The target is ribosome-associated translation inhibitor RaiA, from Candidatus Chromulinivorax destructor.

Target sequence: MIIALISYVLFNKGYFMHIKITYRAMDHSATIEKYVRAEVATFEQLFKREEGKPSVEVILQGHTKENHFTVEFVVKSGAYSASARVEGKDVFATIHDATHNITQQIIKQKGKMLDKEHHRPKMQ

Starting minibinder sequence: NEETEEERKERLKKYKELIKELREVLKDEFKDNKEFKKNFEKAIKAFLKAAEEGDDDGAADAFVLAYRELSKLPGAGAEAFSLLNKIFKLMQ

Predicted complex (target, then binder):
Amino acid sequence: MIIALISYVLFNKGYFMHIKITYRAMDHSATIEKYVRAEVATFEQLFKREEGKPSVEVILQGHTKENHFTVEFVVKSGAYSASARVEGKDVFATIHDATHNITQQIIKQKGKMLDKEHHRPKMQ
Amino acid sequence: NEETEEERKERLKKYKELIKELREVLKDEFKDNKEFKKNFEKAIKAFLKAAEEGDDDGAADAFVLAYRELSKLPGAGAEAFSLLNKIFKLMQ
Repeated sequence: MIIALISYVLFNKGYFMHIKITYRAMDHSATIEKYVRAEVATFEQLFKREEGKPSVEVILQGHTKENHFTVEFVVKSGAYSASARVEGKDVFATIHDATHNITQQIIKQKGKMLDKEHHRPKMQ
Repeated sequence: NEETEEERKERLKKYKELIKELREVLKDEFKDNKEFKKNFEKAIKAFLKAAEEGDDDGAADAFVLAYRELSKLPGAGAEAFSLLNKIFKLMQ
């Protein structure tokens, strides 16, 4: 109970979204985690009007013989969902490319909702 | 670590050498974009201060700010990012 409570508090402090970061075949890095959280903040505000708690899972995978990383983001909310899987040589650039992709997906979904509101064919 | 002060001093020297190179690589960008120069230098100065004080958490915060400022700069070259990655490797 205490361990689970501490984990919950840390995940929710200062953020709307529940963020889970998983490392595979690479070392944990506080700098990488800070970068992920800063990048998530760039799209977190797209969900600020939702009543549910949106979530993001970030999977960071190293590849042993190369400076080569795979980054996967899976984002879920009540209204939107998006996922991106990106590879690159620079872990920070790869994280950024993934968050950019997520942001574009969500903006596109929001744009479709707005177009439906403004294109009414009832003028007869 | 018992040799922490000597090892930290050597690592700080390496940071300063890499940052000197980084500033040289970015000198035209600093001239052409004053907002970038202001924000990037603020982050770099905060990084060096944190590193000198042994504040690993503050150094990580400052590194993230510097990296993100460079990422916003149109046309930032691979050499600048390579130097930041060398700094990151020293932080680990």

All structures and binding effects described here are computed predictions, not measurements.

Binder Asp61 forms a salt bridge with target Lys34. Binder Tyr67 rests against target Tyr35 and Phe92 and, like binder Asn85, hydrogen-bonds to target Asp90. Does changing aspartate 61 to tyrosine, tyrosine 67 to valine and asparagine 85 to lysine tighten binding over the parent sequence, the best design so far?

Prediction: No, binding is far weaker. No reliable pose emerges, so lost polar bonds are only a plausible cause.

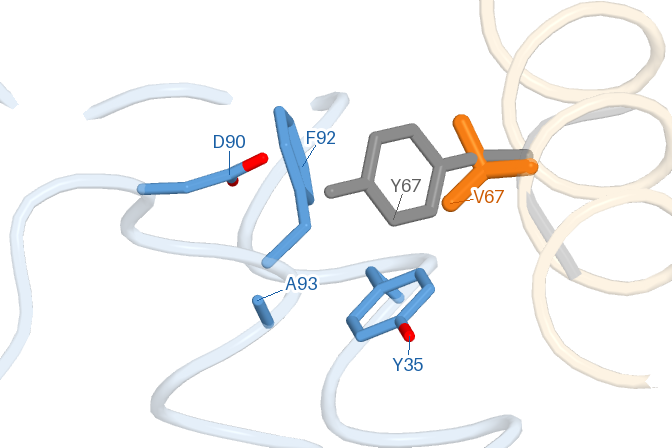
Tyrosine 67 (gray) to valine (orange), overlaid on the parent pose near target Tyr35, Asp90 and Phe92 (blue). In every panel, a dashed line is a polar contact in that particular model; the text counts only contacts that most of the models share.

Binder Phe63 contacts target Thr31 and Phe92, while binder Arg68 lies along target Tyr35 and Ala38 and pairs with Glu39. Will phenylalanine 63 to isoleucine and arginine 68 to leucine let the binder engage more strongly?

Prediction: No, far less strongly. The binder cannot be placed confidently; losing both a ring and a salt bridge may be responsible.

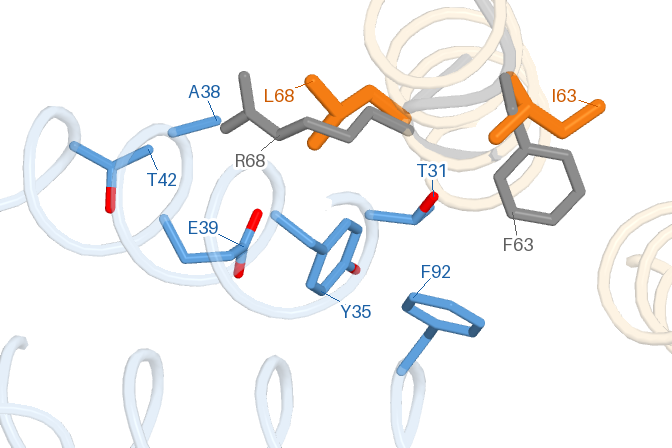
Arginine 68 to leucine and phenylalanine 63 to isoleucine, overlaid on the parent pose near target Glu39 and Phe92.

Suppose your budget covers only variants that improve binding. Does aspartate 57 to valine with arginine 68 to threonine qualify, given that the original residues pair with target Lys34 and Glu39?

Prediction: It doesn't; binding drops sharply. The pose is uncertain, but neither neutral replacement can form a salt bridge, which probably matters.

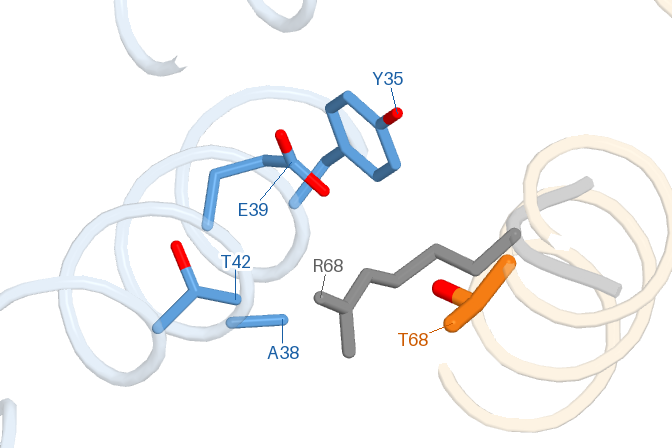
Arginine 68 to threonine, near target Tyr35, Ala38 and Glu39.

Binder Lys42 has no stable target contact, and binder Ser71 grazes target Tyr35. Does the variant with lysine 42 to alanine and serine 71 to isoleucine bind more tightly than the parent sequence?

Prediction: Yes, more tightly. Ala42 stays off the interface, while Ile71 settles against target Ala93 and His96. Its larger nonpolar side chain plausibly buries more surface, although neither replacement is tested alone. Both join the parent sequence.

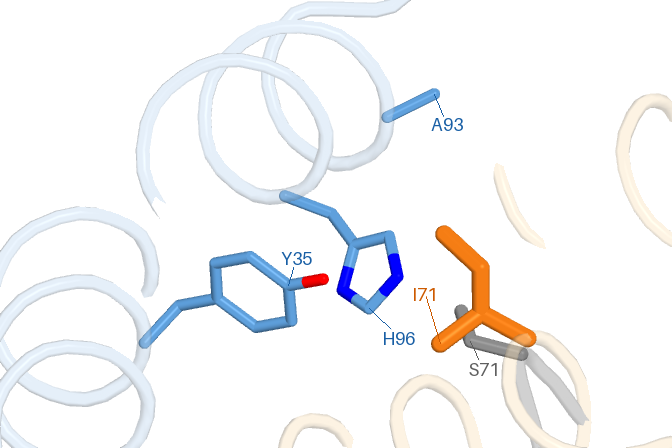
Serine 71 to isoleucine, compared in the new pose near target Tyr35, Ala93 and His96.

Binder Lys72 and Lys89 make no lasting contact, and binder Phe81 brushes target Asp90. Will lysine 72 to asparagine, phenylalanine 81 to lysine and lysine 89 to arginine strengthen engagement?

Prediction: Yes, the binder engages more strongly, and all three are carried forward. Asn72 just reaches target His96, Lys81 skims target Asp90, and Arg89 finds no partner. Positive charge near that aspartate may help, but such faint contacts leave the gain unexplained.

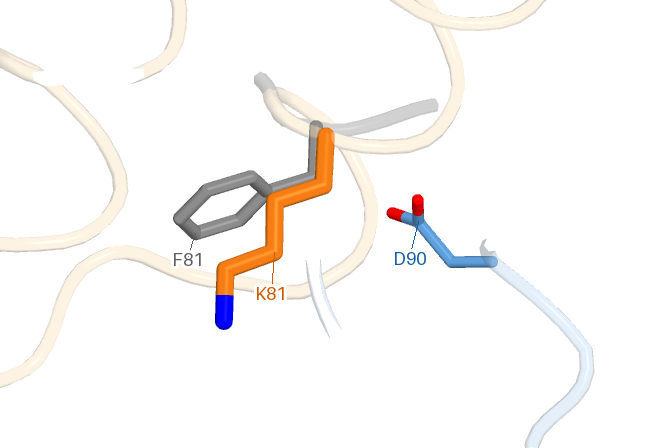
Phenylalanine 81 to lysine, near target Asp90.

Binder Asp61 still holds target Lys34, and binder Tyr67 and Asn85 bond to target Asp90. Do aspartate 61 to alanine, tyrosine 67 to threonine and asparagine 85 to serine earn a place in your budget?

Prediction: They don't; binding falls steeply. Thr67 keeps contact with target Tyr35 and Phe92, but Ser85 hardly reaches Asp90. New packing, including binder Ala61 against target Phe11, apparently cannot replace the polar bonds.

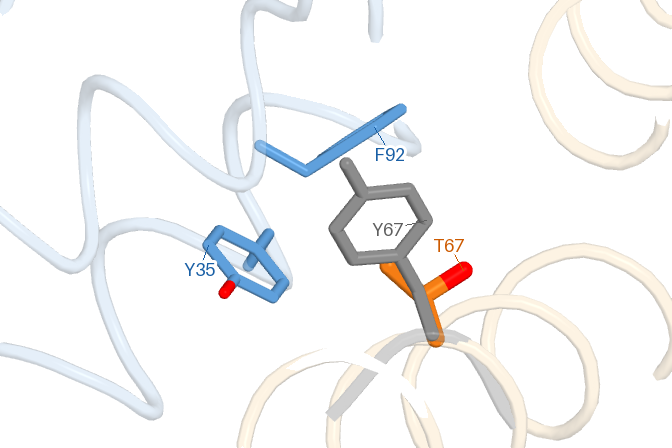
Tyrosine 67 to threonine, compared in the new pose near target Tyr35 and Phe92.

Binder Tyr67 bonds to target Asp90, binder Ile71 covers target Ala93 and His96, and the binder's terminal Gln92 brushes target His28 and Ser29. Do tyrosine 67 to isoleucine, isoleucine 71 to proline and glutamine 92 to methionine give tighter binding?

Prediction: No, weaker binding. Ile67 retains packing against target Tyr35 and Phe92 without the hydrogen bond, Pro71 keeps only His96, and Met92 grazes Asp27 and His28. Besides the lost contacts, proline may strain the binder's third helix.

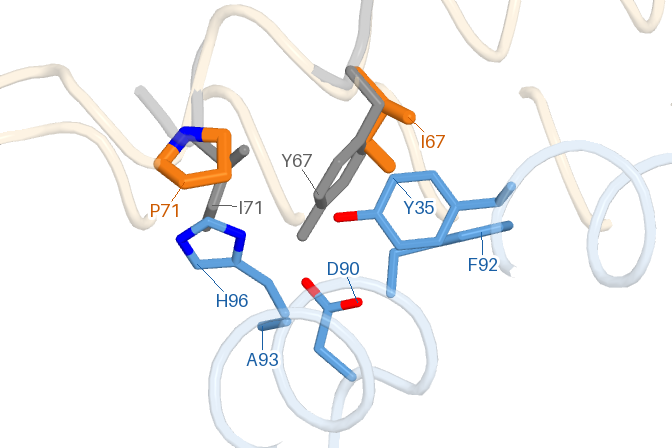
Tyrosine 67 to isoleucine and isoleucine 71 to proline, near target Tyr35, Asp90 and His96.

Binder Asp57 pairs with target Lys34, and binder Phe88 nestles against target Thr31, Ile32 and Phe92. Will aspartate 57 to tyrosine and phenylalanine 88 to lysine let the binder engage more strongly?

Prediction: No, far less strongly, with no dependable pose. Removing a charge pair while putting charge on a largely nonpolar patch is a likely cause.

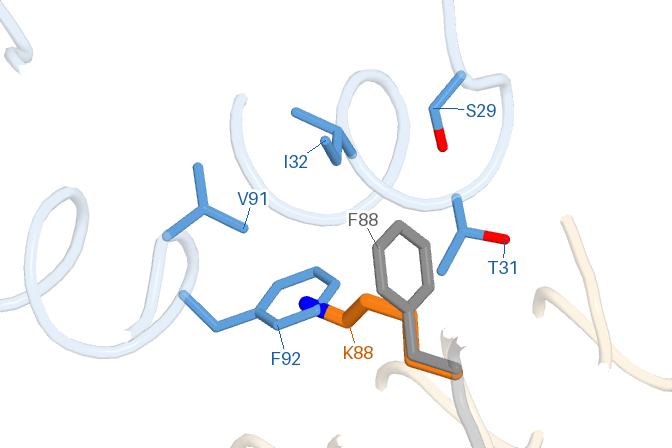
Phenylalanine 88 to lysine, overlaid on the parent pose near target Thr31, Ile32 and Phe92.

Binder Ala60 sits against target Thr31 and Lys34, and binder Asn72 skims target His96. Does alanine 60 to leucine with asparagine 72 to glutamine qualify for your budget?

Prediction: It doesn't; binding goes far down. The binder docks differently, with Leu60 brushing target Gln45 and Leu46 and Gln72 lacking a stable partner. The original site probably has too little room for leucine.

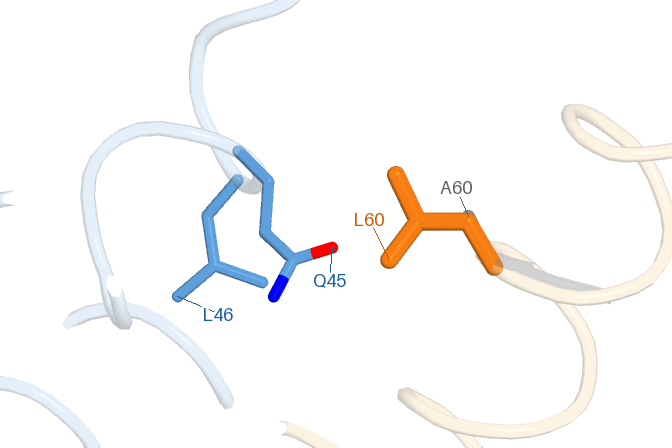
Alanine 60 to leucine, compared in the new pose near target Gln45 and Leu46.

Binder Tyr67 and Arg68 both lean on target Tyr35, while binder Gln92 grazes target His28 and Ser29. Does the variant with tyrosine 67 to glycine, arginine 68 to lysine and glutamine 92 to glutamate bind more tightly?

Prediction: No, far less tightly. Lys68 preserves arginine's contacts, but Gly67 scarcely reaches target Tyr35 and Phe92, and Glu92 only brushes Ser29. The pose shifts, and binder Asn85 trades target Asp90 for the backbone of Val91. Glycine probably leaves a gap and loosens the helix.

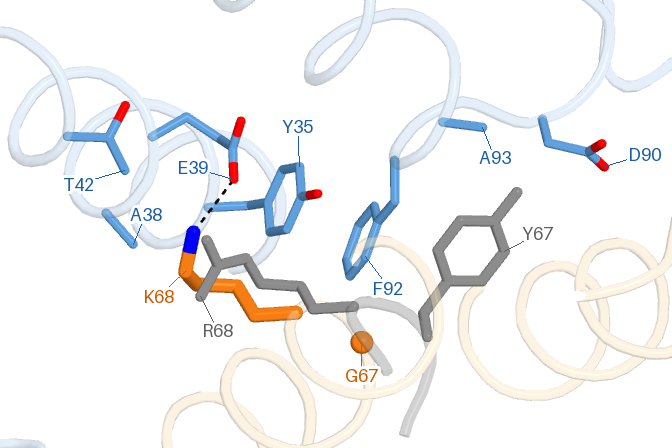
Arginine 68 to lysine and tyrosine 67 to glycine, near target Tyr35, Glu39 and Phe92.

Binder Leu65 and Lys86 lack steady contacts, whereas binder Phe88 covers target Thr31, Ile32 and Phe92. Will leucine 65 to isoleucine, lysine 86 to glutamine and phenylalanine 88 to histidine make the binder engage more strongly?

Prediction: No, about as strongly, so the parent sequence stays. Ile65 and Gln86 remain off the interface. His88 keeps the packing and adds a hydrogen bond to target Ser29, suggesting that another flat ring can serve here.

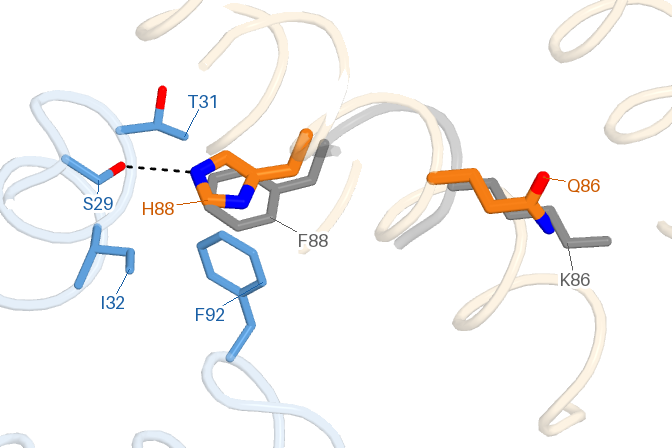
Phenylalanine 88 to histidine and lysine 86 to glutamine, with target Ser29, Ile32 and Phe92.

Binder Asn72 and Gln92 touch the target only lightly, unlike binder Phe88 on the patch around target Ile32. Are asparagine 72 to leucine, phenylalanine 88 to alanine and glutamine 92 to asparagine worth funding?

Prediction: They aren't; binding drops greatly. Leu72 grazes target His96, Asn92 has no stable contact, and binder Arg68 loses target Ala38. Ala88 reaches only target Phe92, so a methyl group seems too small for the patch.

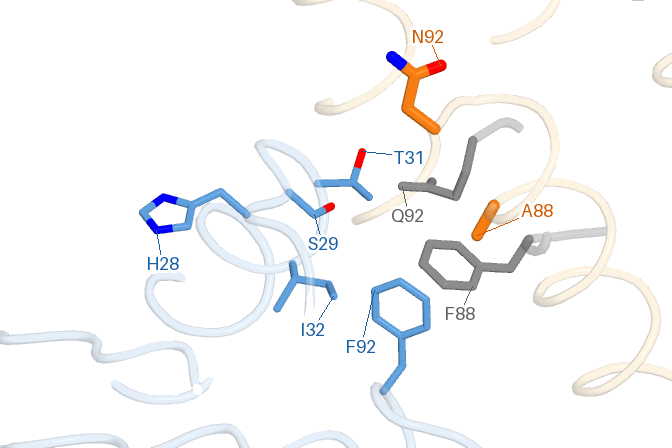
Phenylalanine 88 to alanine and glutamine 92 to asparagine, near target Ser29, Thr31 and Ile32.

Binder Asp61 pairs with target Lys34, and binder Phe63 presses on target Thr31 and Phe92. Does the variant with aspartate 61 to leucine and phenylalanine 63 to histidine bind more tightly?

Prediction: No, far less tightly. His63 keeps the same neighbours, while Leu61 meets target Ser7 and Phe11 instead of Lys34. The missing salt bridge, the more polar ring, or both could be responsible.

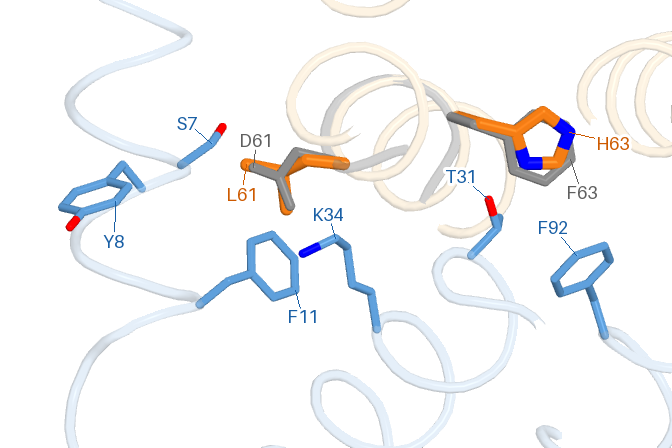
Aspartate 61 to leucine and phenylalanine 63 to histidine, compared in the new pose near target Phe11, Lys34 and Phe92.

With binder Phe63 against target Thr31 and Phe92, and binder Arg68 paired with target Glu39, will phenylalanine 63 to valine and arginine 68 to leucine strengthen engagement?

Prediction: No, it becomes far weaker. Val63 loses steady contact, and Leu68 retains only target Tyr35. The pose shifts, bringing binder Leu65 onto target Ile6 and breaking binder Asn85's bond to target Asp90. The shorter side chains seem unable to anchor the helix.

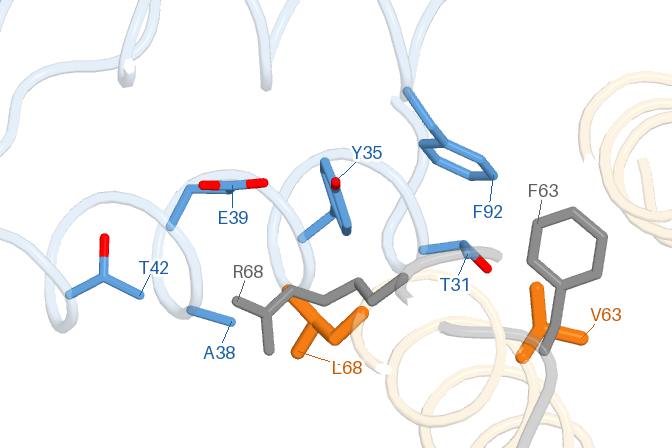
Arginine 68 to leucine and phenylalanine 63 to valine, near target Tyr35, Glu39 and Phe92.

Binder Asp61 and Arg68 pair with target Lys34 and Glu39, and binder Ile71 covers target Ala93 and His96. Do aspartate 61 to glutamine, arginine 68 to lysine and isoleucine 71 to serine qualify for your budget?

Prediction: They don't; binding goes down. Lys68 maintains arginine's contacts. Gln61 hydrogen-bonds to target Ser7 and touches Phe11, while Ser71 bonds to target Tyr35 and keeps His96. These bonds apparently fail to repay the lost contacts with Lys34 and Ala93.

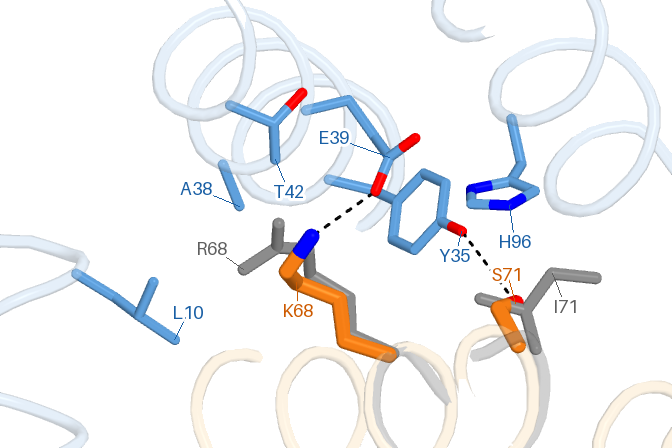
Arginine 68 to lysine and isoleucine 71 to serine, compared in the new pose near target Tyr35, Glu39 and His96.

Binder Val64 fits against target Lys34 and Tyr35, binder Asn72 skims target His96, and binder Phe88 covers the patch around target Ile32. Do valine 64 to tryptophan, asparagine 72 to threonine and phenylalanine 88 to valine tighten binding?

Prediction: No, they weaken it greatly. Without a trustworthy pose, crowding at position 64 and underfilling at 88 remain guesses.

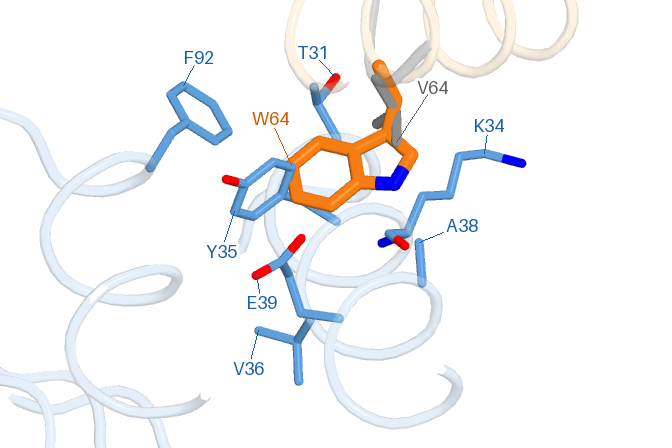
Valine 64 to tryptophan, overlaid on the parent pose near target Lys34 and Tyr35.

The best design overall combines lysine 42 to alanine, serine 71 to isoleucine, lysine 72 to asparagine, phenylalanine 81 to lysine and lysine 89 to arginine. It is predicted to bind far better than the start, through a confidently modelled interface.

Final sequence: NEETEEERKERLKKYKELIKELREVLKDEFKDNKEFKKNFEAAIKAFLKAAEEGDDDGAADAFVLAYRELINLPGAGAEAKSLLNKIFRLMQ

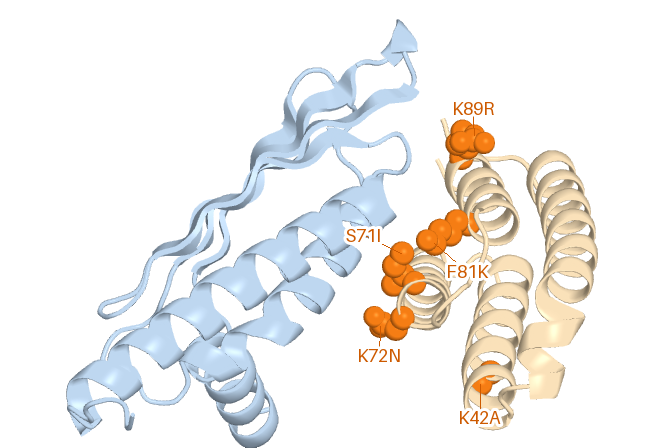
The final complex, with the target pale blue, the binder pale orange and the replaced side chains as orange spheres.

Against this target, the predictions favor a packed core on the binder's third and fourth helices, although grouped replacements make each position's role an inference. Compact Ala60 and Val64 sit against the target helix, while Phe63, Tyr67 and Phe88 surround target Phe92 with rings. Histidine appears acceptable at 88, and nonpolar Ile71 extends the core to target Ala93 and His96.

Around that core, they favor matched polar partners: binder Asp57 and Asp61 for target Lys34, a long positive side chain at 68 for target Glu39, and hydrogen bonds from binder Tyr67 and Asn85 to target Asp90. They argue against neutralizing those charges, shrinking the rings, adding bulk at 60 or 64, and putting glycine or proline on the third helix's binding face.